# Nineteen letters of choice at every position: tuning a nanobody against a DUF6898 protein

A tryptophan, the only one in its chain, sat at one end of this binding site, on a helix lined with arginines and a lysine. Beside that helix ran a valine-rich strand and a greasy loop. The target was a DUF6898 domain-containing protein from Novispirillaceae, possibly just one domain of it, and the binder was a nanobody. Every structure and binding outcome here was computed, and nothing was measured.

Target sequence: MELVVGKACMVAPSSDEVLFEIRILGNSAQVSAIHVPTNTEVKVVCPAALPAALMQKAALRRLLWVLGRPKRP

Starting nanobody: QVQLQESGGGLVQAGGSLRLSCAASRSISSIEFMNWYRQPPGMQRELVATIMNDGDTYYADSVKGRFTISRDRARNTVYLQMNSLKPEDTGVYYCNAERIDYYTGAFYPYWGQGTQVTVSS

Co-folded model of the target and the binder:
Amino acid sequence: MELVVGKACMVAPSSDEVLFEIRILGNSAQVSAIHVPTNTEVKVVCPAALPAALMQKAALRRLLWVLGRPKRP
Amino acid sequence: QVQLQESGGGLVQAGGSLRLSCAASRSISSIEFMNWYRQPPGMQRELVATIMNDGDTYYADSVKGRFTISRDRARNTVYLQMNSLKPEDTGVYYCNAERIDYYTGAFYPYWGQGTQVTVSS
């Protein structure tokens, strides 16, 4: 099944797809990171003046933390 | 909900140093970024430095090598050590954080009231 997700920041890894969306809100940026295979989305807020790479790093770090949390077996 | 209070500003001669403090009223463990901004006279507010929850830092080019952001988690306080100050560093310095509620997605920006830094030549 093909999942169509809008790409706001041009990152689409081949085997573990993570997509980013950056929305500027005044002095802040809302950054969404979406793990496509699990349909897991997280958001972080950061200074709008940061380079996009640091914004994506923070969002990815949060996403990986959420994905790595233990589940009840 | 989180209140931020800056302190440590003042008048200093060029080449001098100041240390700013930003005390938070409660735990900041859920906050991804703690930030310092400044507003020079007659100019827009600009980002100076950021410390991320994992300890990584970012500095504006104009302050790299002179300013250091750090954090004391036990005191819920973030610091900005400012060395080799220049008249161009004059402005009101603001502490800033933003929290997101991971369950609702709501954003909660927090700003201090600012502390004046004046660097004379």

Numbering runs sequentially along each chain, with no antibody scheme. In the starting model, the binder's Phe33 lay between the target's strand, loop and helix, while its Glu32 and Asp56 paired with the helix's positive charges. A script chose the changes, and each mutant was compared with the working design, the best one up to that point.

## 1. Glu32Asp and Phe33Ala

With Glu32Asp and Phe33Ala in CDR1, the mutant scored far below the starting design and had no reliable pose. Glu32 had formed salt bridges with the target's Arg61 and Arg62, and Phe33 had rested against its Val45, Cys46, Pro47, Leu50 and Ala58. Shortening the acid and removing the ring could each have been costly.

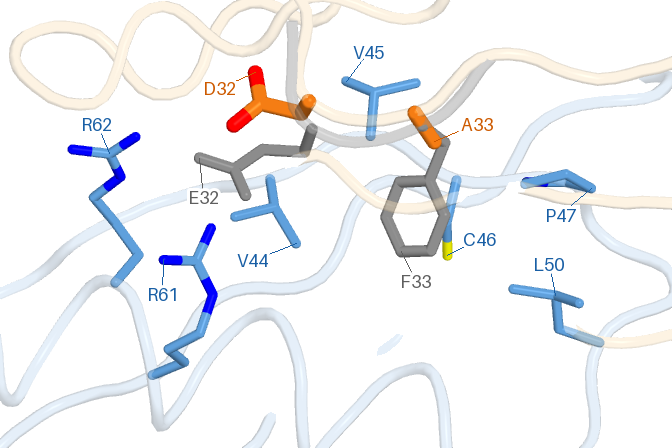
Phe33Ala and Glu32Asp laid onto the earlier pose near the target's Pro47, Arg61 and Arg62, with old side chains gray, new ones orange and target residues blue. Each close-up shows one of several predicted models, with close polar atoms joined by dashes; a bond that most other predictions lack is treated as absent in the text.

## 2. Asn35Glu and Glu98Ile

Asn35Glu in CDR1 and Glu98Ile in CDR3 were predicted to bind far worse. Asn35 had touched the target's Pro47, and Glu98 had hydrogen-bonded to its Ser28 and leaned on Val45. A new charge beside a nonpolar proline may have been unwelcome, but the mutant's placement was too uncertain to tell.

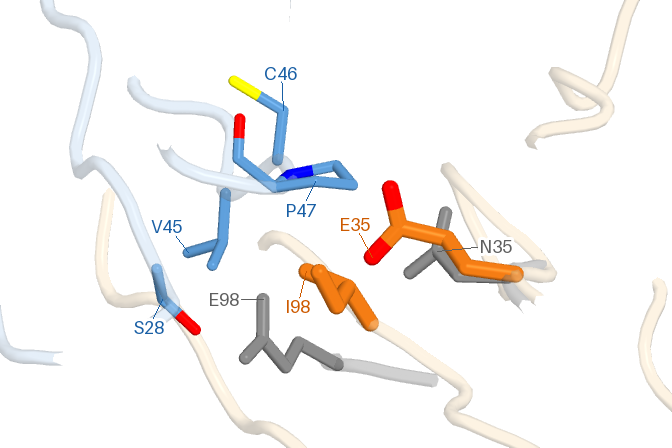
Glu98Ile and Asn35Glu laid onto the earlier pose, with the target's Ser28, Val45 and Pro47.

## 3. Asn53Ser and Asp54Ala

Two CDR2 changes, Asn53Ser and Asp54Ala, scored about level with the starting design, which was retained. Asn53 had only grazed the target's Arg61, and serine made no lasting contact. Ala54 sat against Arg61 just as the aspartate had, suggesting that this pose did not depend on the acid.

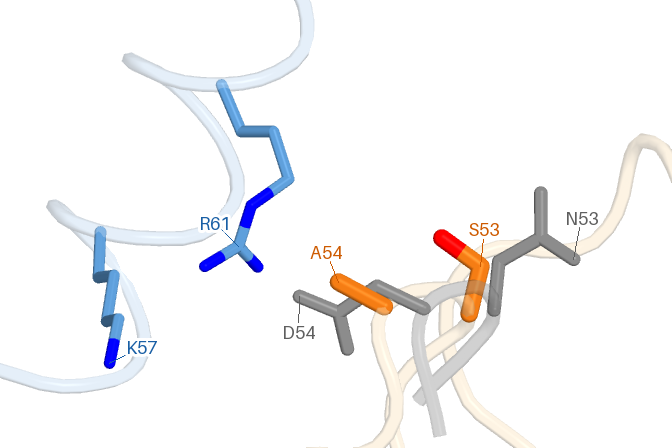
Asp54Ala and Asn53Ser, with the target's Lys57 and Arg61.

## 4. Phe33Ile and Asp54Asn

Combining Phe33Ile in CDR1 with Asp54Asn in CDR2 gave a mutant that scored below the working design. No dependable pose emerged. The binder's position 54 had just tolerated losing its charge, so suspicion fell on isoleucine, which is hydrophobic but may not have covered the target's Pro47, Leu50 and Ala58 as a flat ring did.

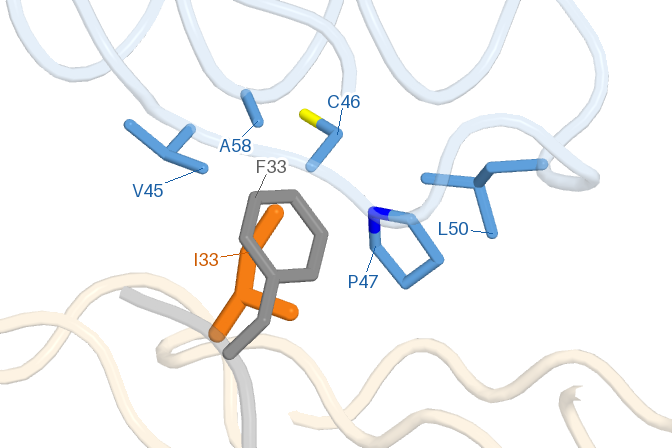
Phe33Ile, with the target's Val45, Cys46, Pro47, Leu50 and Ala58.

## 5. Thr50Ile and Asn53Leu

The CDR2 pair Thr50Ile and Asn53Leu scored far below the working design and could not be placed with confidence. Thr50 had only brushed the target's Pro47 and Leu50, and Asn53 its Arg61. Such light contacts did not explain so large a drop.

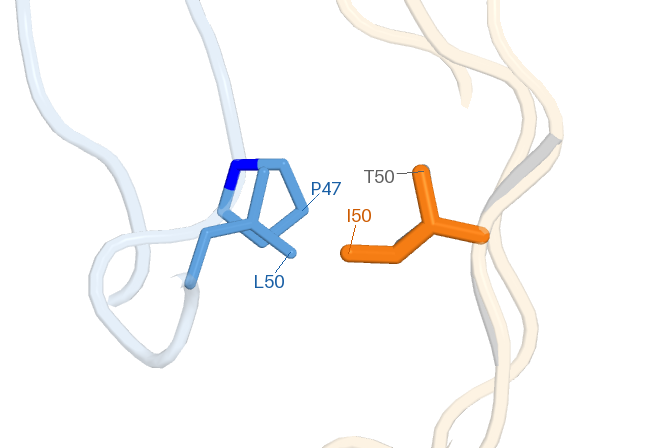
Thr50Ile laid onto the earlier pose, with the target's Pro47 and Leu50.

## 6. Glu98Ile and Ile100Thr

Glu98Ile and Ile100Thr, both in CDR3, were predicted to bind better, and this mutant became the working design. Ile98 gave up the hydrogen bond to the target's Ser28 and settled against its Val45 and Cys46. Where Ile100 had touched the target's Lys43, Thr100 lay on Val44 and hydrogen-bonded to the Val45 backbone. The binder's Tyr102 also gained a backbone-to-backbone bond with Lys43.

An exposed strand offers both greasy side chains and polar backbone groups, and this pair seemed to serve both. The result also pointed toward Asn35Glu as the trouble in mutant 2.

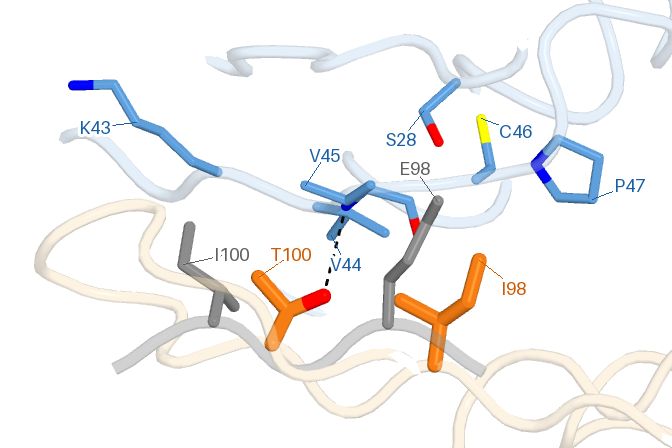
Glu98Ile and Ile100Thr, with the target's Ser28, Lys43, Val44, Val45 and Cys46.

## 7. Asn53Gln and Gly105Asn

Asn53Gln in CDR2 with Gly105Asn in CDR3 scored below the new working design. Asn53 had by now formed a hydrogen bond with the target's Arg61, which the longer glutamine hardly touched. Asn105 bonded to the target's Arg62, where glycine had made only faint contacts nearby, but the binder's Glu32 lost its salt bridge to Arg61. The rearrangement apparently cost more than it returned.

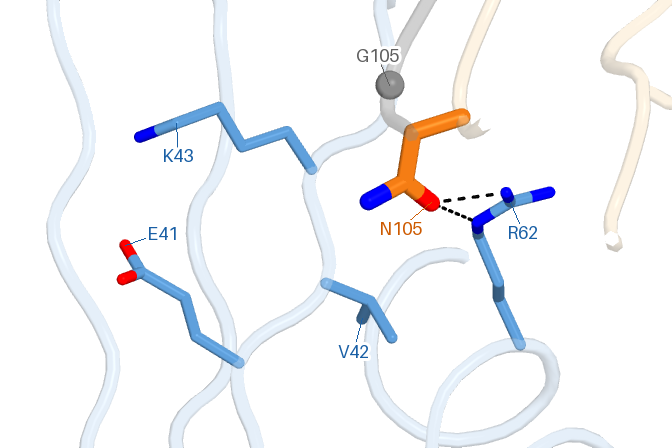
Gly105Asn, with the old binder laid onto the new pose near the target's Lys43 and Arg62.

## 8. Thr100Val and Thr104Gly

Predicted binding was far worse with Thr100Val and Thr104Gly in CDR3. Valine resembles threonine without the hydroxyl: it still touched the target's Val44, and reached Arg62, but lost the bond to the Val45 backbone. The binder's Tyr102 lost its backbone bond to Lys43 too. Thr104 had contributed little contact, though a glycine there might have loosened the loop.

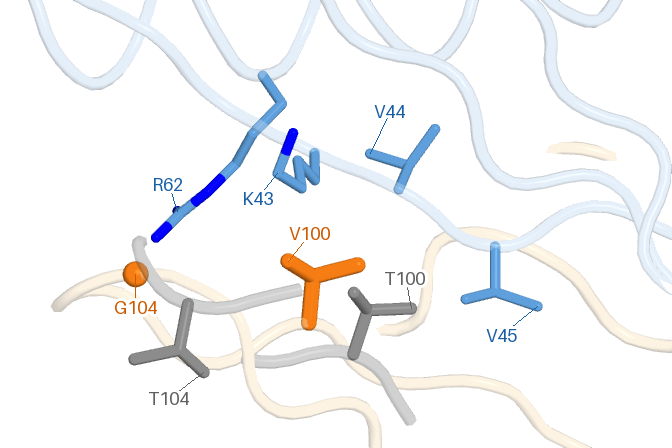
Thr100Val and Thr104Gly, with the target's Lys43, Val44, Val45 and Arg62.

## 9. Asn53Ser and Tyr58Leu

A mutant carrying Asn53Ser and Tyr58Leu in CDR2 scored far below the working design, with no trustworthy pose. The binder's Tyr58 had covered the target's Leu50 and Pro51, and aromatic rings often stack well on proline. That loss was a plausible cause, since Ser53 had been tolerated earlier, although it now also removed a hydrogen bond to the target's Arg61.

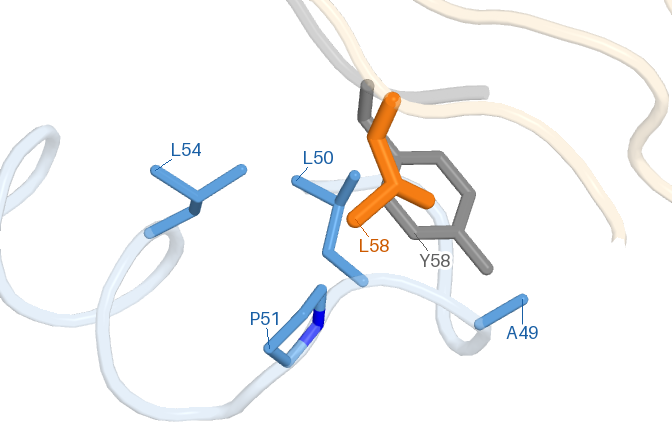
Tyr58Leu, with the target's Ala49, Leu50, Pro51 and Leu54.

## 10. Phe107Asn and Pro109Asn

Phe107Asn and Pro109Asn in CDR3 scored above the working design and were carried forward. Phe107 had simply leaned on the target's Val45, whereas Asn107 touched Val44 and Val45 and hydrogen-bonded to the backbones of Lys43 and Val45. Asn109 reached the target's Ser28, where proline had made no stable contact, and the binder's framework Tyr37 bonded to the Asn27 backbone.

An amide can both donate and accept hydrogen bonds, which probably suited the strand's edge. Neither change was tested alone, so they shared the credit.

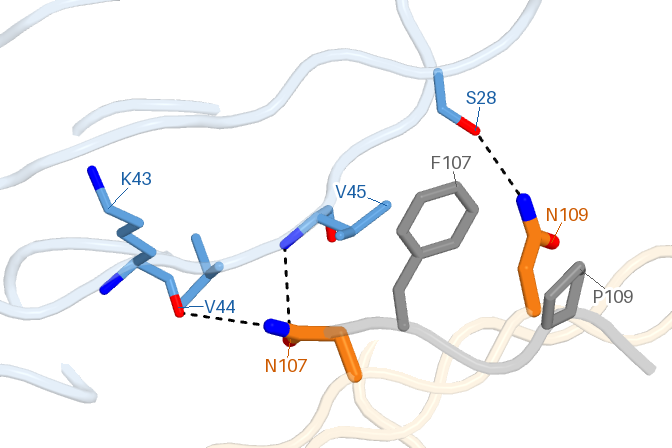
Phe107Asn and Pro109Asn, with the target's Ser28, Lys43, Val44 and Val45.

## 11. Asp54Arg and Tyr58Lys

With Asp54Arg and Tyr58Lys in CDR2, the nanobody was predicted to bind worse. Asp54 had by this stage formed a salt bridge with the target's Lys57, and arginine instead put a positive charge close to its Arg61. Lys58 still touched the target's Pro51 but left Leu50. Repulsion and thinner packing probably both contributed.

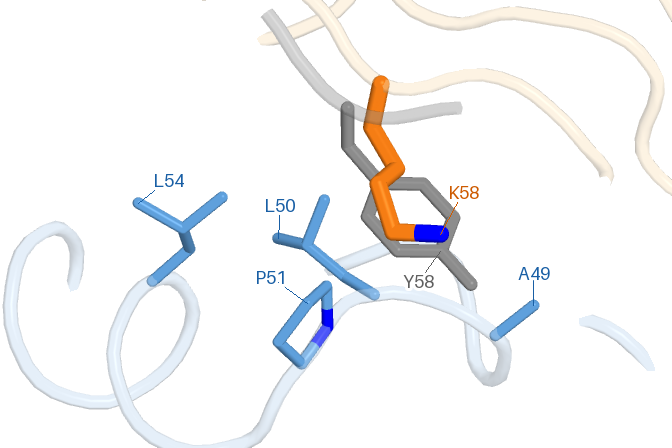
Tyr58Lys, with the target's Leu50, Pro51 and Leu54.

## 12. Phe33Tyr and Met52Ile

Phe33Tyr in CDR1 and Met52Ile in CDR2 left the mutant scoring far below the working design. Tyr33 kept the target's Cys46, Pro47 and Leu50 but lost Ala58. Met52 had lain along the target's Leu54 and Lys57, while the shorter, branched isoleucine only skimmed Arg61. Both positions thus lost hold of the helix, which may explain the drop.

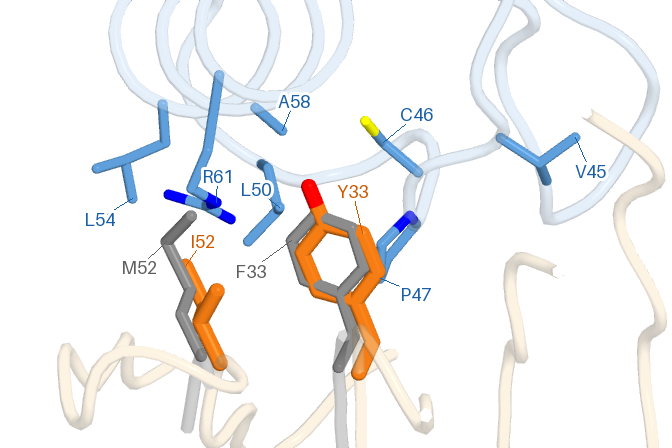
Phe33Tyr and Met52Ile, with the target's Pro47, Leu50, Leu54, Ala58 and Arg61.

## 13. Asp56Asn and Gly105Asn

Asp56Asn in CDR2, paired with Gly105Asn in CDR3, scored below the working design. The salt bridge from Asp56 to the target's Lys57 faded to a faint touch. Asn105 again bonded to the target's Arg62, but the binder's Tyr37 and Asn109 lost their bonds to Asn27 and Ser28. Both mutants with Asn105 had now fallen short, hinting that glycine suited this loop.

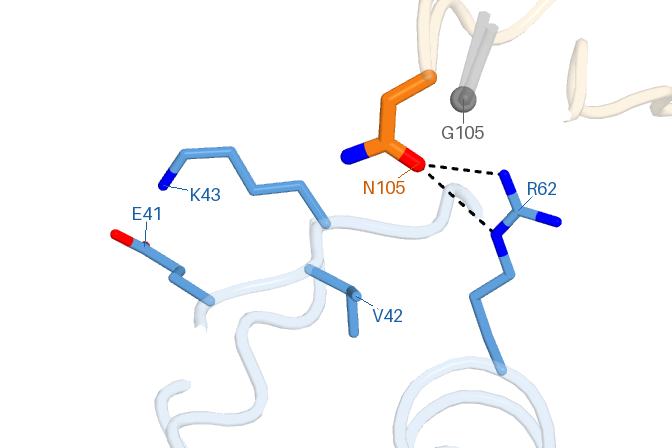
Gly105Asn, with the target's Glu41, Val42, Lys43 and Arg62.

## 14. Phe33Leu and Tyr58Pro

Swapping two rings, through Phe33Leu in CDR1 and Tyr58Pro in CDR2, gave worse predicted binding. Leu33 kept only the target's Cys46, abandoning Pro47, Leu50 and Ala58. Pro58 held the target's Leu50 and traded Pro51 for Leu54. Being hydrophobic was apparently not enough without the breadth of an aromatic side chain.

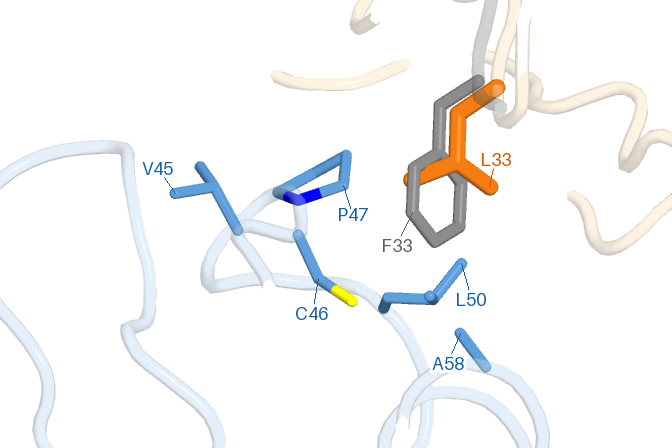
Phe33Leu, with the target's Cys46, Pro47, Leu50 and Ala58.

## 15. Asn35Leu and Asp101Glu

Asn35Leu in CDR1 and Asp101Glu in CDR3 scored far below the working design. Leu35 pressed on the target's Pro47, which asparagine had only grazed, while either acid at 101 stayed marginal to its Arg62. Meanwhile the binder's framework Leu47 lost Pro47, and Tyr37 lost the target's Asn27. Leucine may have crowded its neighbors, though the contacts hardly accounted for the size of the fall.

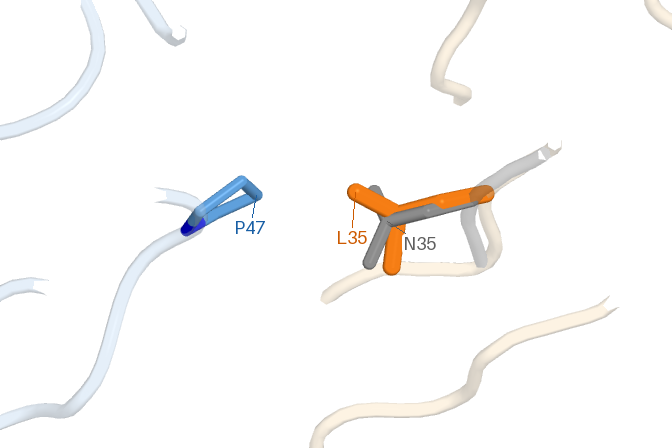
Asn35Leu, with the target's Pro47.

## 16. Asn53Leu and Tyr103Arg

Asn53Leu in CDR2 and Tyr103Arg in CDR3 were predicted to bind better, making this the working design. Leu53 stayed against the target's Arg61 without asparagine's hydrogen bond, and Arg103 took over tyrosine's contact with its Trp65. The binder's Glu32 and Met52 gained the target's Ala58, and Tyr102 gained Arg61, although Tyr37 let go of Asn27.

Leucine can lie along an arginine's hydrocarbon stem, and arginine can stack on tryptophan, so either change may have helped. In hindsight, Thr50Ile looked the likelier problem in mutant 5.

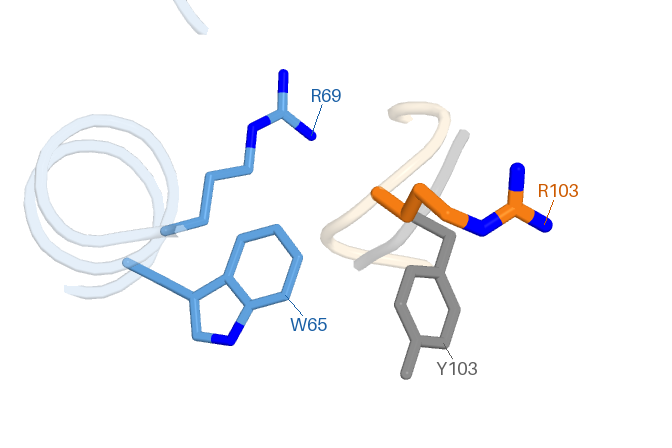
Tyr103Arg, with the target's Trp65 and Arg69.

## 17. Met52Glu and Thr104Asp

Two added acids, Met52Glu in CDR2 and Thr104Asp in CDR3, scored below the working design. Glu52 made salt bridges with the target's Lys57 and Arg61, but gave up methionine's packing on Leu54 and Ala58. Position 104 remained at the fringe of the target's Arg62. Even on this positive helix, new ion pairs seemed a poor exchange for nonpolar contact.

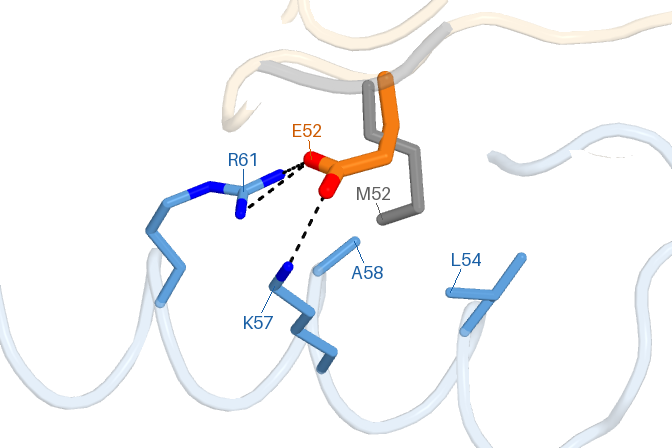
Met52Glu, with the target's Leu54, Lys57, Ala58 and Arg61.

## 18. Glu32Trp and Ile98Tyr

The mutant with Glu32Trp in CDR1 and Ile98Tyr in CDR3 was predicted to bind far worse. Trp32 touched the target's Ala58 and Arg62 but forfeited the Arg61 salt bridge. Tyr98 kept isoleucine's contacts with the target's Val45 and Pro47, adding Cys46 and a bond to Ser28. However, the binder's Tyr102 and Arg103 lost their packing on the helix, suggesting that the extra bulk displaced CDR3.

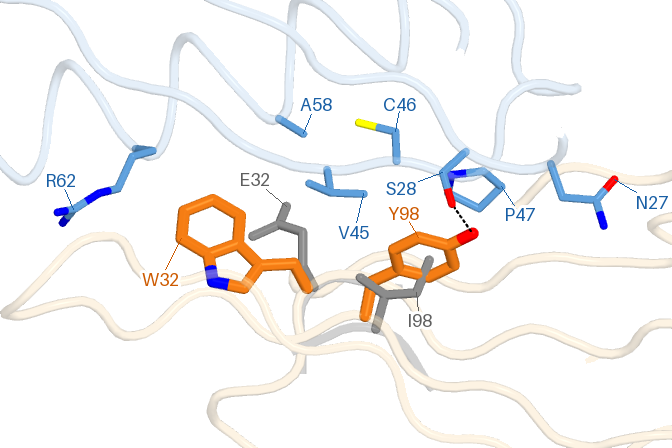
Ile98Tyr and Glu32Trp, with the target's Ser28, Val45, Pro47, Ala58 and Arg62.

## 19. Asp56Ser and Thr104Ser

Asp56Ser in CDR2 and Thr104Ser in CDR3 scored about the same as the working design and were not adopted. Ser56 replaced the salt bridge to the target's Lys57 with a hydrogen bond, and Ser104, like threonine, scarcely touched Arg62. The binder's Leu53 slipped off Arg61 with no clear penalty. A neutral hydrogen-bond partner seemed sufficient for Lys57 here.

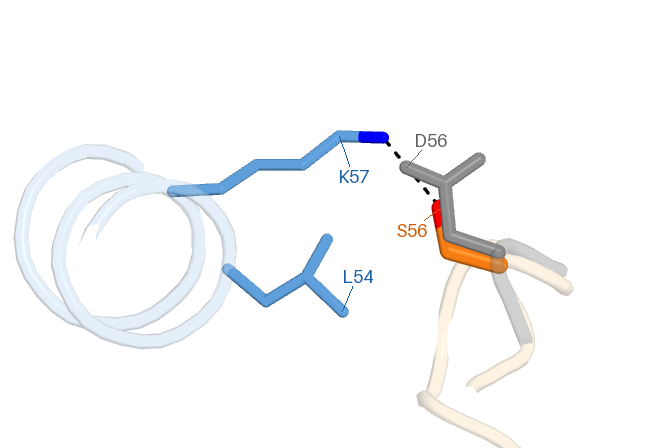
Asp56Ser, with the target's Leu54 and Lys57.

## The final design

Mutant 16 was the best overall, scoring far above the start with a confidently modelled interface. It carried Asn53Leu, Glu98Ile, Ile100Thr, Tyr103Arg, Phe107Asn and Pro109Asn.

Final nanobody: QVQLQESGGGLVQAGGSLRLSCAASRSISSIEFMNWYRQPPGMQRELVATIMLDGDTYYADSVKGRFTISRDRARNTVYLQMNSLKPEDTGVYYCNAIRTDYRTGANYNYWGQGTQVTVSS

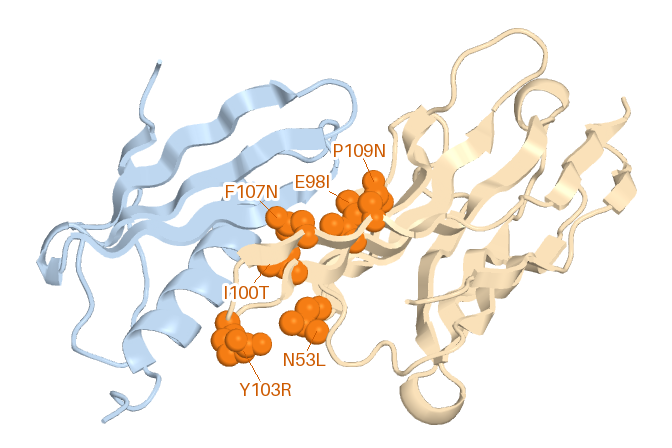
The final complex, with the target pale blue, the binder pale orange and side chains that differ from the start as orange spheres.

## What this target wants

Because changes came in pairs, these preferences are inferences. Over the target's Pro47, Leu50, Pro51, Leu54 and Ala58, the predictions favored broad nonpolar cover from the binder's Phe33, Met52 and Tyr58. Every mutant that replaced one of these scored lower.

Along the strand around the target's Val45, they favored a compact hydrophobe at binder position 98 and small polar side chains able to reach the backbone. Asn107 kept that role in the final model, while Thr100 and Asn109 arrived in improved mutants but ended without steady contacts.

On the helix, they favored acids at binder positions 32 and 54 facing the target's Arg61 and Lys57, though an earlier pose tolerated Ala54, and either aspartate or serine at 56. The binder's Leu53, Tyr102 and Arg103 supplied packing against Arg61, Arg62 and Trp65.

The predictions argued against a positive charge at binder position 54, larger side chains at 35, 50 and 105, bulky rings at 32 and 98 together, and trading nonpolar packing for extra salt bridges.